Q: The target is 8-oxo-dGTP diphosphatase from Capsulimonas, possibly a single domain of it: MNIAIAIIKHPKDDRILIAQRKADVHLANFWEFPGGKCHPGETLRQAVRRETREEVGLEIDILEEWNSITHDYPGRTVTLFPFLCRALSDDARPLGNGKVAWVTVAELPNYEFPEANAPLIRRLLRSTVLTAAAV

The starting binder is a nanobody, numbered sequentially along its chain: QVQLQESGGGLVQAGGSLRLSCAASGRTDGIFRMGWYRQAPGKERELVATITRDGRTNYADSVRGRFTIARDNAKNTVYLQMNSLNPEDTAVYYCNAIQDDPSGLGVEDYWGQGTQVTVSS

The two are predicted to dock like this:
Amino acid sequence: MNIAIAIIKHPKDDRILIAQRKADVHLANFWEFPGGKCHPGETLRQAVRRETREEVGLEIDILEEWNSITHDYPGRTVTLFPFLCRALSDDARPLGNGKVAWVTVAELPNYEFPEANAPLIRRLLRSTVLTAAAV
Amino acid sequence: QVQLQESGGGLVQAGGSLRLSCAASGRTDGIFRMGWYRQAPGKERELVATITRDGRTNYADSVRGRFTIARDNAKNTVYLQMNSLNPEDTAVYYCNAIQDDPSGLGVEDYWGQGTQVTVSS
């Protein structure tokens, strides 16, 4: 299963967008990046744009595609295809989730993410592209 | 899907102990956190304790030092050892499990039916 995932930078700085499922007490600190599967005939780049519009209501510029991350479950394989993007505006809306937030990469350890995202979180914490863009 | 089955609840005198168990069945791969919540009559459900697959624990302040959460990953089972019980611990105790959704982009949670714990004075 191939999954497009959006790493969306704020229009004016290096904060990135995270989204949360509709919150209750036990899930209040679980967060996600926008993304999903391709529709039939859709490229991964088309999917990341569509999912971003549907989930958070933003238009994006795709800056680069990062190396994929594969996670093997019994009976299936999931491959995440991360796209570094910049939002054209900062008015993110929680259209498919409970809330959205613009956070710095340094703040990411304060939030919890699905286990399959751990390699992506580690890459973000080491990324000079996000820190270089801040400078 | 994941099903959770609690056991070990019951009536106990103040100062006593109980051990709760919760077994997960079904599609259990990807469960990375399990825990216990409780709900007393007229109150909202509150966290009691959580444990991750790698053994990191978190406890509510009201139970710290009295309750111990443990996990057997091979059996997909979580346990709650409850010591020094007092009447304020009386509640329905719910098992919870958190798992990656099929895409790996989000999480799903599952709840047991609950088990009653009653602490008499």

A: All structures and binding changes here come from a computational model, and none is measured.

Q: What does R33W/D100N do to the starting design?

A: It ranks far lower. The binder's Arg33, in CDR1, lies against target Phe30 and forms a salt bridge with Glu112. Its Asp100, in CDR3, hydrogen-bonds to target Tyr73 and the backbone of Glu115 and Ala116. The variant cannot be placed reliably, so its contacts are unknown. Both changes remove a charge, and either could be responsible.

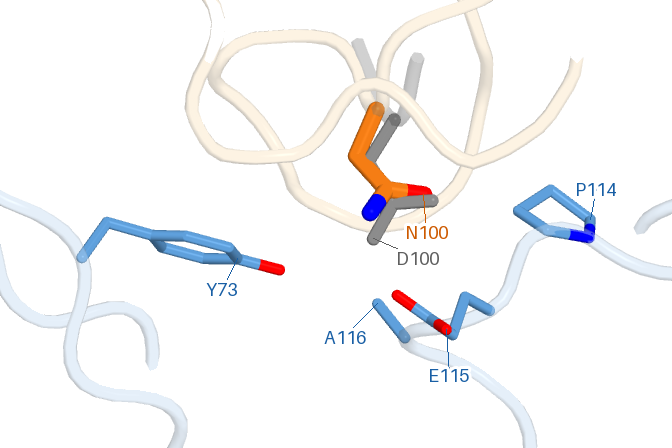
D100N is shown near target Tyr73, Pro114, Glu115 and Ala116, with the old side chain gray, the new one orange and the target's residues blue. These views use one predicted model apiece and draw its polar contacts as dashes; the description keeps to bonds found in a majority of the models.

Q: How does D101N/S103V/L105M in CDR3 compare?

A: The calculation disfavors it and leaves its position on the target uncertain. In the starting binder, Asp101 only grazes target Arg76, Ser103 rests on Ile3, and Leu105 nestles against Ile3, Ile5 and Gly35. Branched leucine may suit that nonpolar patch better than flexible methionine, but the three changes cannot be separated.

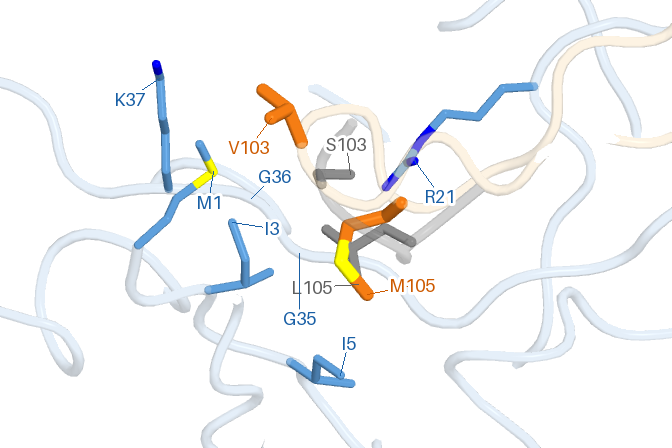
L105M and S103V appear with target Met1, Ile3, Ile5 and Gly35.

Q: What about G104M alone?

A: It is expected to reduce affinity. The binder's Gly104 lies at the edge of contact with target Tyr73, Pro114, Ala116 and Asn117. Methionine adds nonpolar bulk and restricts the backbone, which this version of the loop may not accommodate, though no dependable binding geometry emerges to show it.

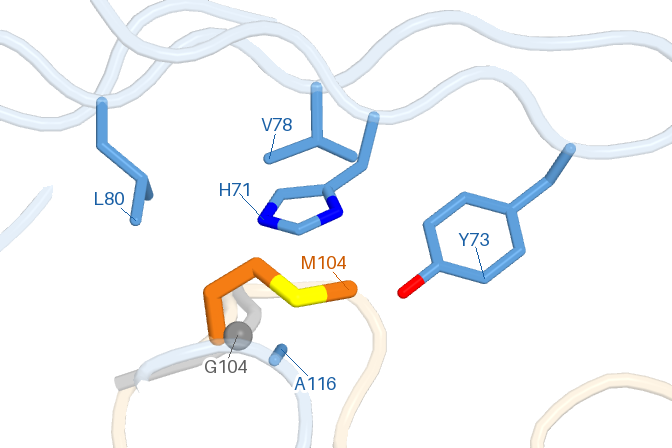
G104M is drawn among target His71, Tyr73, Val78, Leu80 and Ala116.

Q: And P102G/E108D?

A: This pair is computed to be strongly unfavorable, with no clear placement on the target. The binder's Pro102 makes a backbone hydrogen bond to target Arg76, while its Glu108 just brushes Arg21. Trading rigid proline for glycine could loosen CDR3, although shortening the acidic side chain may also matter.

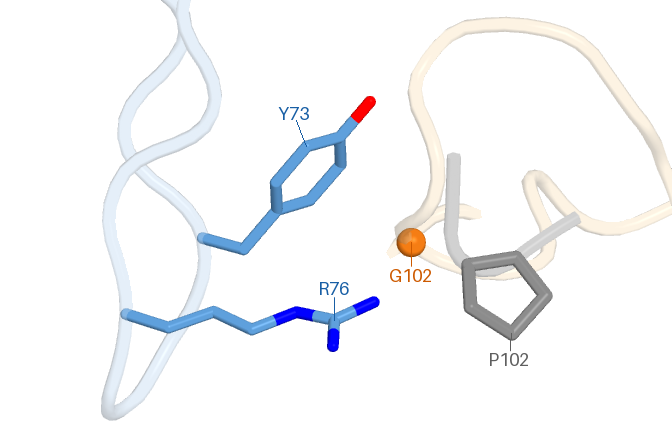
P102G is shown beside target Tyr73 and Arg76.

Q: Where does D29R/D100S/G106Q rank?

A: Far below the starting design, which is still the running best. The binder's Asp29, in CDR1, touches target Pro74, and its Gly106 skims Glu32 and Pro114. The new arrangement is unresolved. Arginine could be repelled by nearby target Arg76, glutamine could crowd the loop, and serine may be too short to replace Asp100's hydrogen bonds.

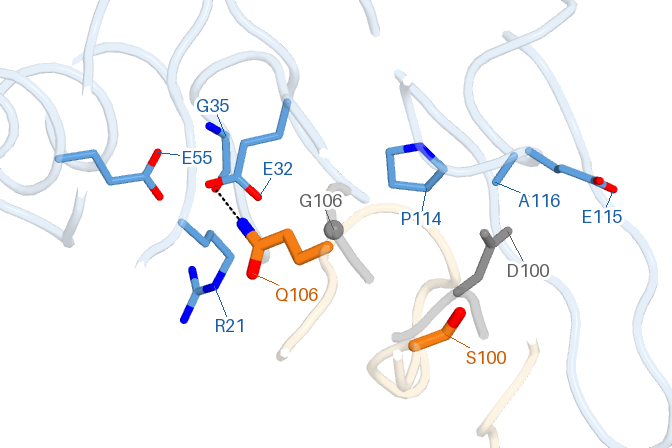
D100S and G106Q appear with target Arg21, Glu32, Pro114, Glu115 and Ala116.

Q: What is predicted for D101K/G104L/V107A?

A: Sharply diminished binding. The binder's Val107 contacts target Phe30 and Pro114, and its backbone hydrogen-bonds to Arg21. Alanine offers less nonpolar surface there, while the other changes reverse a charge near target Arg76 and add bulk at binder position 104. Without a trustworthy model of the complex, the cause stays open.

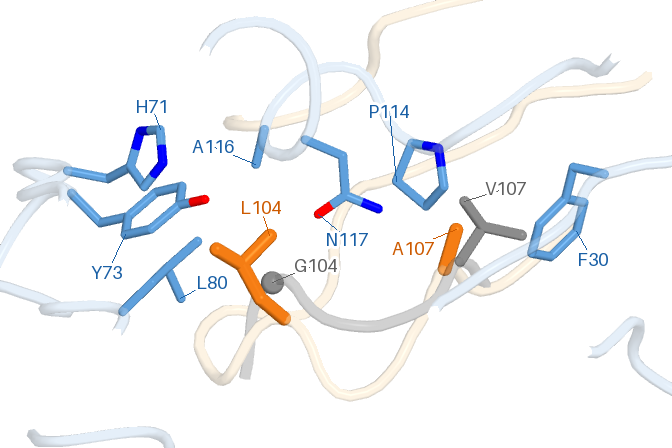
V107A and G104L are drawn with target Phe30, His71, Tyr73, Pro114 and Ala116.

Q: How does D101E/S103R/E108S fare?

A: It is heavily disfavored by the calculation, and its binding mode is unclear. The binder's Asp101 and Glu108 have only marginal contacts to lose. Replacing its Ser103 with arginine puts a long, charged group by the target's nonpolar Ile3, a plausible but unproven mismatch.

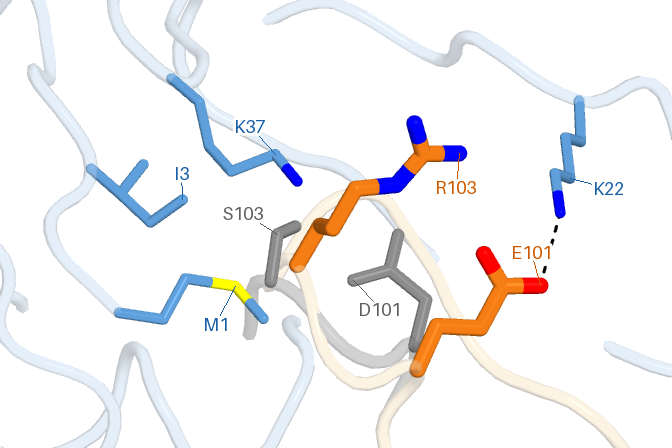
S103R and D101E are shown with target Met1, Ile3, Lys22 and Lys37.

Q: What happens with G104D?

A: It ranks lower, so the starting design stays. No reliable complex is predicted, but aspartate would bring a charge close to target Tyr73 and Ala116, where the binder's glycine has no side chain. Shedding water in such largely nonpolar surroundings is probably costly.

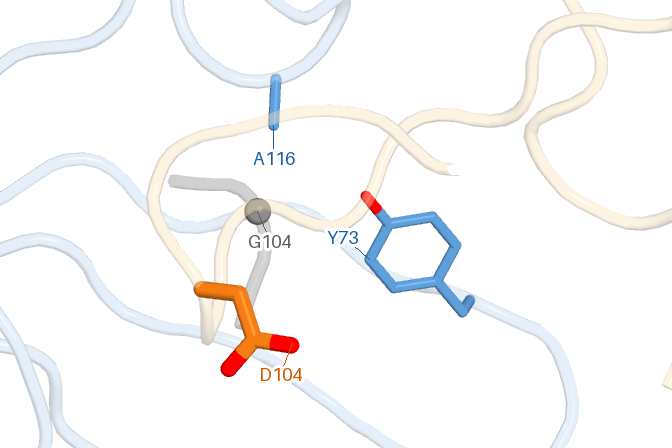
G104D is shown near target Tyr73 and Ala116, with the variant laid onto the earlier design's pose.

Q: And S103T/G104M?

A: This pair is expected to enhance affinity and becomes the running best. The binder's Thr103 keeps serine's contact with target Ile3, and Met104 now settles against His71, Tyr73, Val78 and Ala116. Binder Asp29 also meets target Tyr73, while the hydrogen bonds from Asp100 to Tyr73 and from Pro102 to Arg76 disappear.

Since G104M alone ranks lower, threonine makes the difference in this setting. Its branched side chain may shape the loop so that methionine can reach the nonpolar patch, though S103T is not assessed alone.

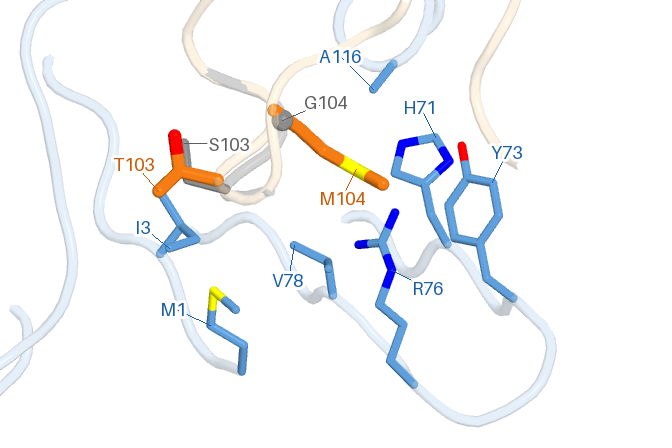
G104M and S103T appear with target Ile3, His71, Tyr73, Val78 and Ala116.

Q: What does adding G106S to that design do?

A: It is predicted to diminish binding greatly. The binder's Gly106 sits just within reach of target Arg21, Glu32 and Pro114. Those charged residues are potential partners for a serine hydroxyl, yet the variant finds no convincing placement. The contacts do not explain the drop.

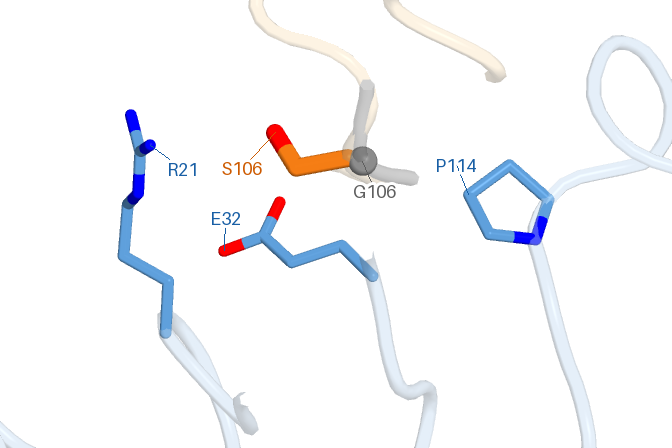
G106S is drawn beside target Arg21, Glu32 and Pro114.

Q: How about G30F/D100S/L105I?

A: It ranks much lower, with the complex left uncertain. Phenylalanine adds a large ring where the binder's Gly30, in CDR1, grazes target Tyr73. Serine removes the carboxylate by the backbone of target Glu115 and Ala116, and isoleucine moves the branch point of a side chain fitted against Ile3 and Ile5. Any of these could contribute.

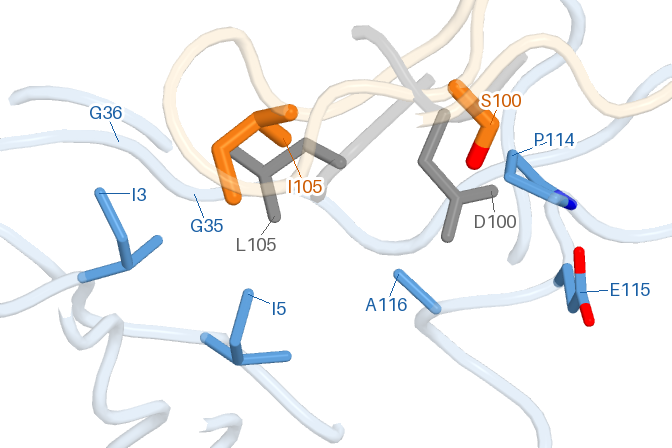
L105I and D100S are shown with target Ile3, Ile5, Gly35, Glu115 and Ala116.

Q: What is the effect of D54R, in CDR2?

A: The ranking is about the same, and the change is not kept. Neither aspartate nor arginine at this binder position makes lasting contact with the target, which probably explains why reversing the charge matters so little.

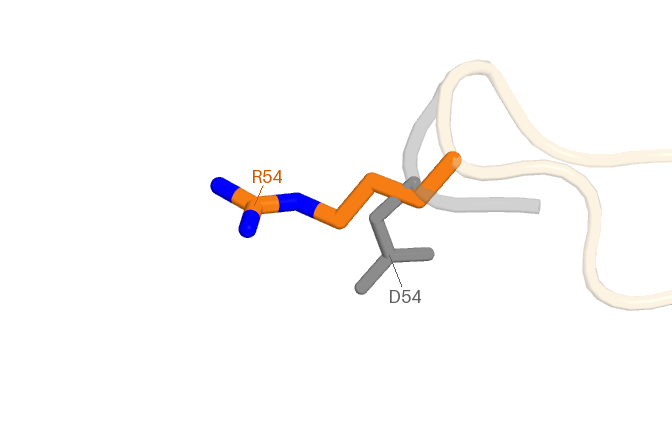
D54R is shown with no target residue close enough to be drawn.

Q: And D54R/P102E/G106S together?

A: The calculation favors this variant, and all three changes enter the running best. Where the binder's Pro102 only skirted target Met1, Arg76 and Val78, Glu102 lies against Met1 and forms a salt bridge with Lys37. Binder Ser106 hydrogen-bonds to target Arg21 and Glu32, while Arg54 stays clear of the interface.

D54R alone is neutral and G106S alone ranks far lower, so P102E may give the loop freedom to seat the serine. That is an inference, as P102E is not isolated.

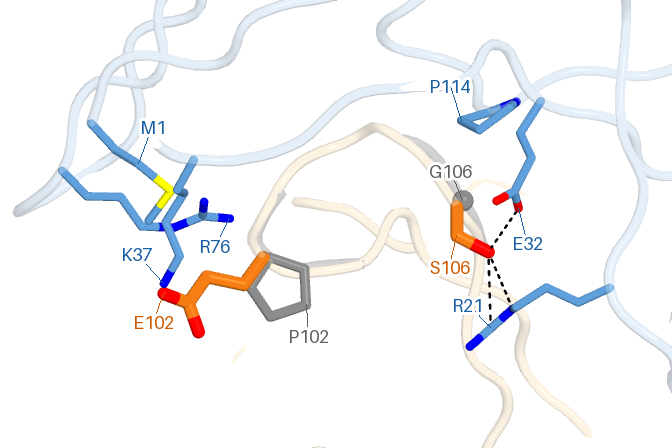
P102E and G106S appear with target Met1, Arg21, Glu32, Lys37 and Arg76.

Q: What does F32D/R33G do in CDR1?

A: It is computed to be unfavorable. The binder's Phe32 lies against target Phe30 and Glu115. Aspartate keeps those neighbors, reaches Pro114 and hydrogen-bonds to the Glu115 backbone, but sets a negative charge beside that glutamate. Gly33 gives up arginine's contact with target Phe30 and its salt bridge to Glu112.

Elsewhere, binder Arg56 pairs with Glu112 and Arg53 leans on Glu115, while Val107 leaves target Leu27. The gains apparently fail to offset the lost packing and added repulsion.

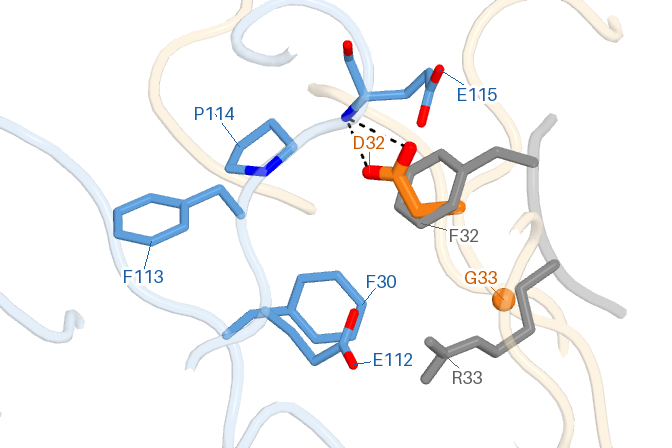
F32D and R33G are drawn with target Phe30, Glu112, Pro114 and Glu115.

Q: How does D100E/T103G/D109N compare?

A: It is expected to reduce affinity substantially. The binder's Glu100 preserves the hydrogen bonds to the backbone of target Glu115 and Ala116, but Gly103 largely loses threonine's hold on Ile3. Binder Asn109 turns a like-charge approach to target Asp24 into a hydrogen bond and still touches Leu27, at the expense of Asp109's hydrogen bond and packing with His26.

Binder Glu102 also gains a backbone hydrogen bond to target Arg76. The losses at Ile3 and His26 may outweigh these gains, though no single change can be blamed.

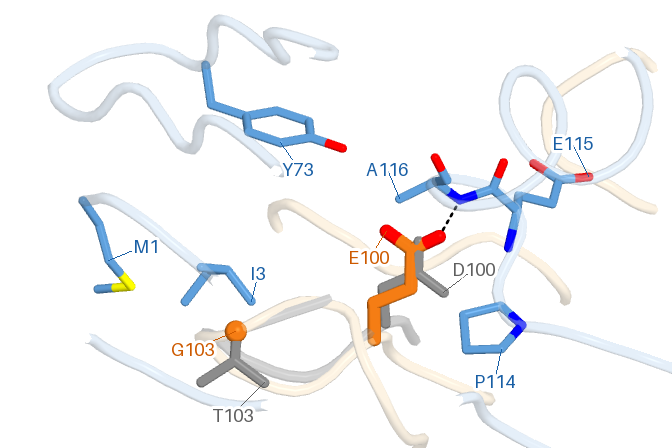
D100E and T103G are shown with target Ile3, Pro114, Glu115 and Ala116.

Q: What about D29L/I98Y/S106W?

A: It ranks far lower and yields no credible binding geometry. The binder's Asp29 has only glancing contacts here, but its Ile98 fits against target Leu27 and Phe30, and its Ser106 hydrogen-bonds to Arg21 and Glu32. Tyrosine and tryptophan are much larger than the residues they replace, so crowding is a reasonable guess.

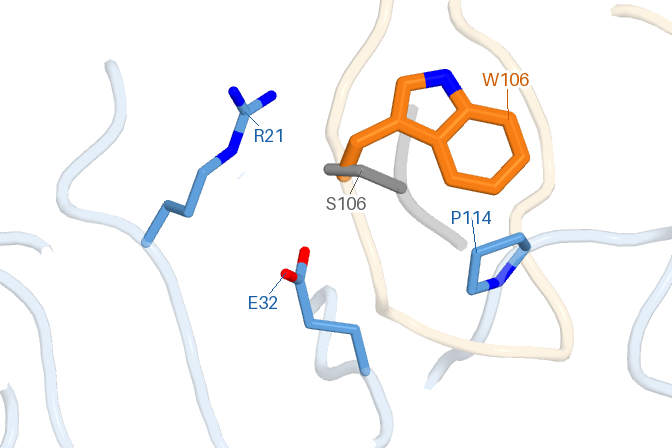
S106W is shown near target Arg21, Glu32 and Pro114, with the variant laid onto the earlier design's pose.

Q: And D101S?

A: It is predicted to boost binding and is kept. Neither aspartate nor serine at this CDR3 position holds a persistent contact with the target. Meanwhile, binder Glu102 loses its salt bridge to target Lys37, and Ser106 loses its hydrogen bonds to Arg21 and Glu32. The contacts do not account for the gain, which may reflect the loop's shape or reduced negative charge.

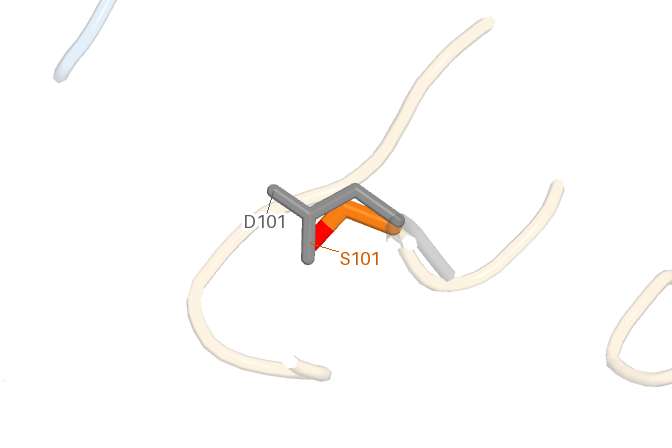
D101S is shown with no target residue near enough to be drawn.

Q: Which design is best overall?

A: The one carrying D54R/D101S/P102E/S103T/G104M/G106S. It ranks far higher than the start, with moderate confidence in its predicted interface.

Its sequence is: QVQLQESGGGLVQAGGSLRLSCAASGRTDGIFRMGWYRQAPGKERELVATITRRGRTNYADSVRGRFTIARDNAKNTVYLQMNSLNPEDTAVYYCNAIQDSETMLSVEDYWGQGTQVTVSS

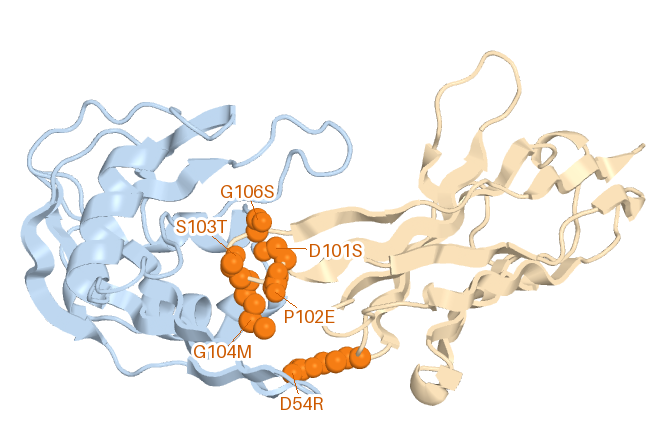
The whole final complex is shown with the target pale blue, the binder pale orange and the side chains that differ from the start as orange spheres.

Q: What does this target want from a binder?

A: The predictions favor a CDR3 that covers its nonpolar patches. The binder's Thr103 and Leu105 meet target Ile3, with the leucine also reaching Ile5. Met104 rests against target His71, Tyr73, Val78 and Ala116, and the medium-sized, branched Ile98 and Val107 cover Leu27 and Phe30. The aromatic framework residues Tyr37 and Trp111 join Asp109 against target His26.

Polar anchors surround this packing. Binder Asp100 accepts hydrogen bonds from the backbone of target Glu115 and Ala116, and every variant replacing it ranks far lower, though always alongside other changes. Binder Arg33 and Arg53 supply positive charges for target Glu112 and Glu115, with Phe32 adding a ring against Phe30.

The calculation disfavors a negative charge at binder position 104. It also disfavors combinations that strip the side chain from 33 or 103, make 32 acidic, or put large rings at 98 and 106. Neighboring loop changes are best judged together: Met104 is favored with Thr103, and Ser106 with Glu102 and Arg54, although each ranks lower when introduced alone.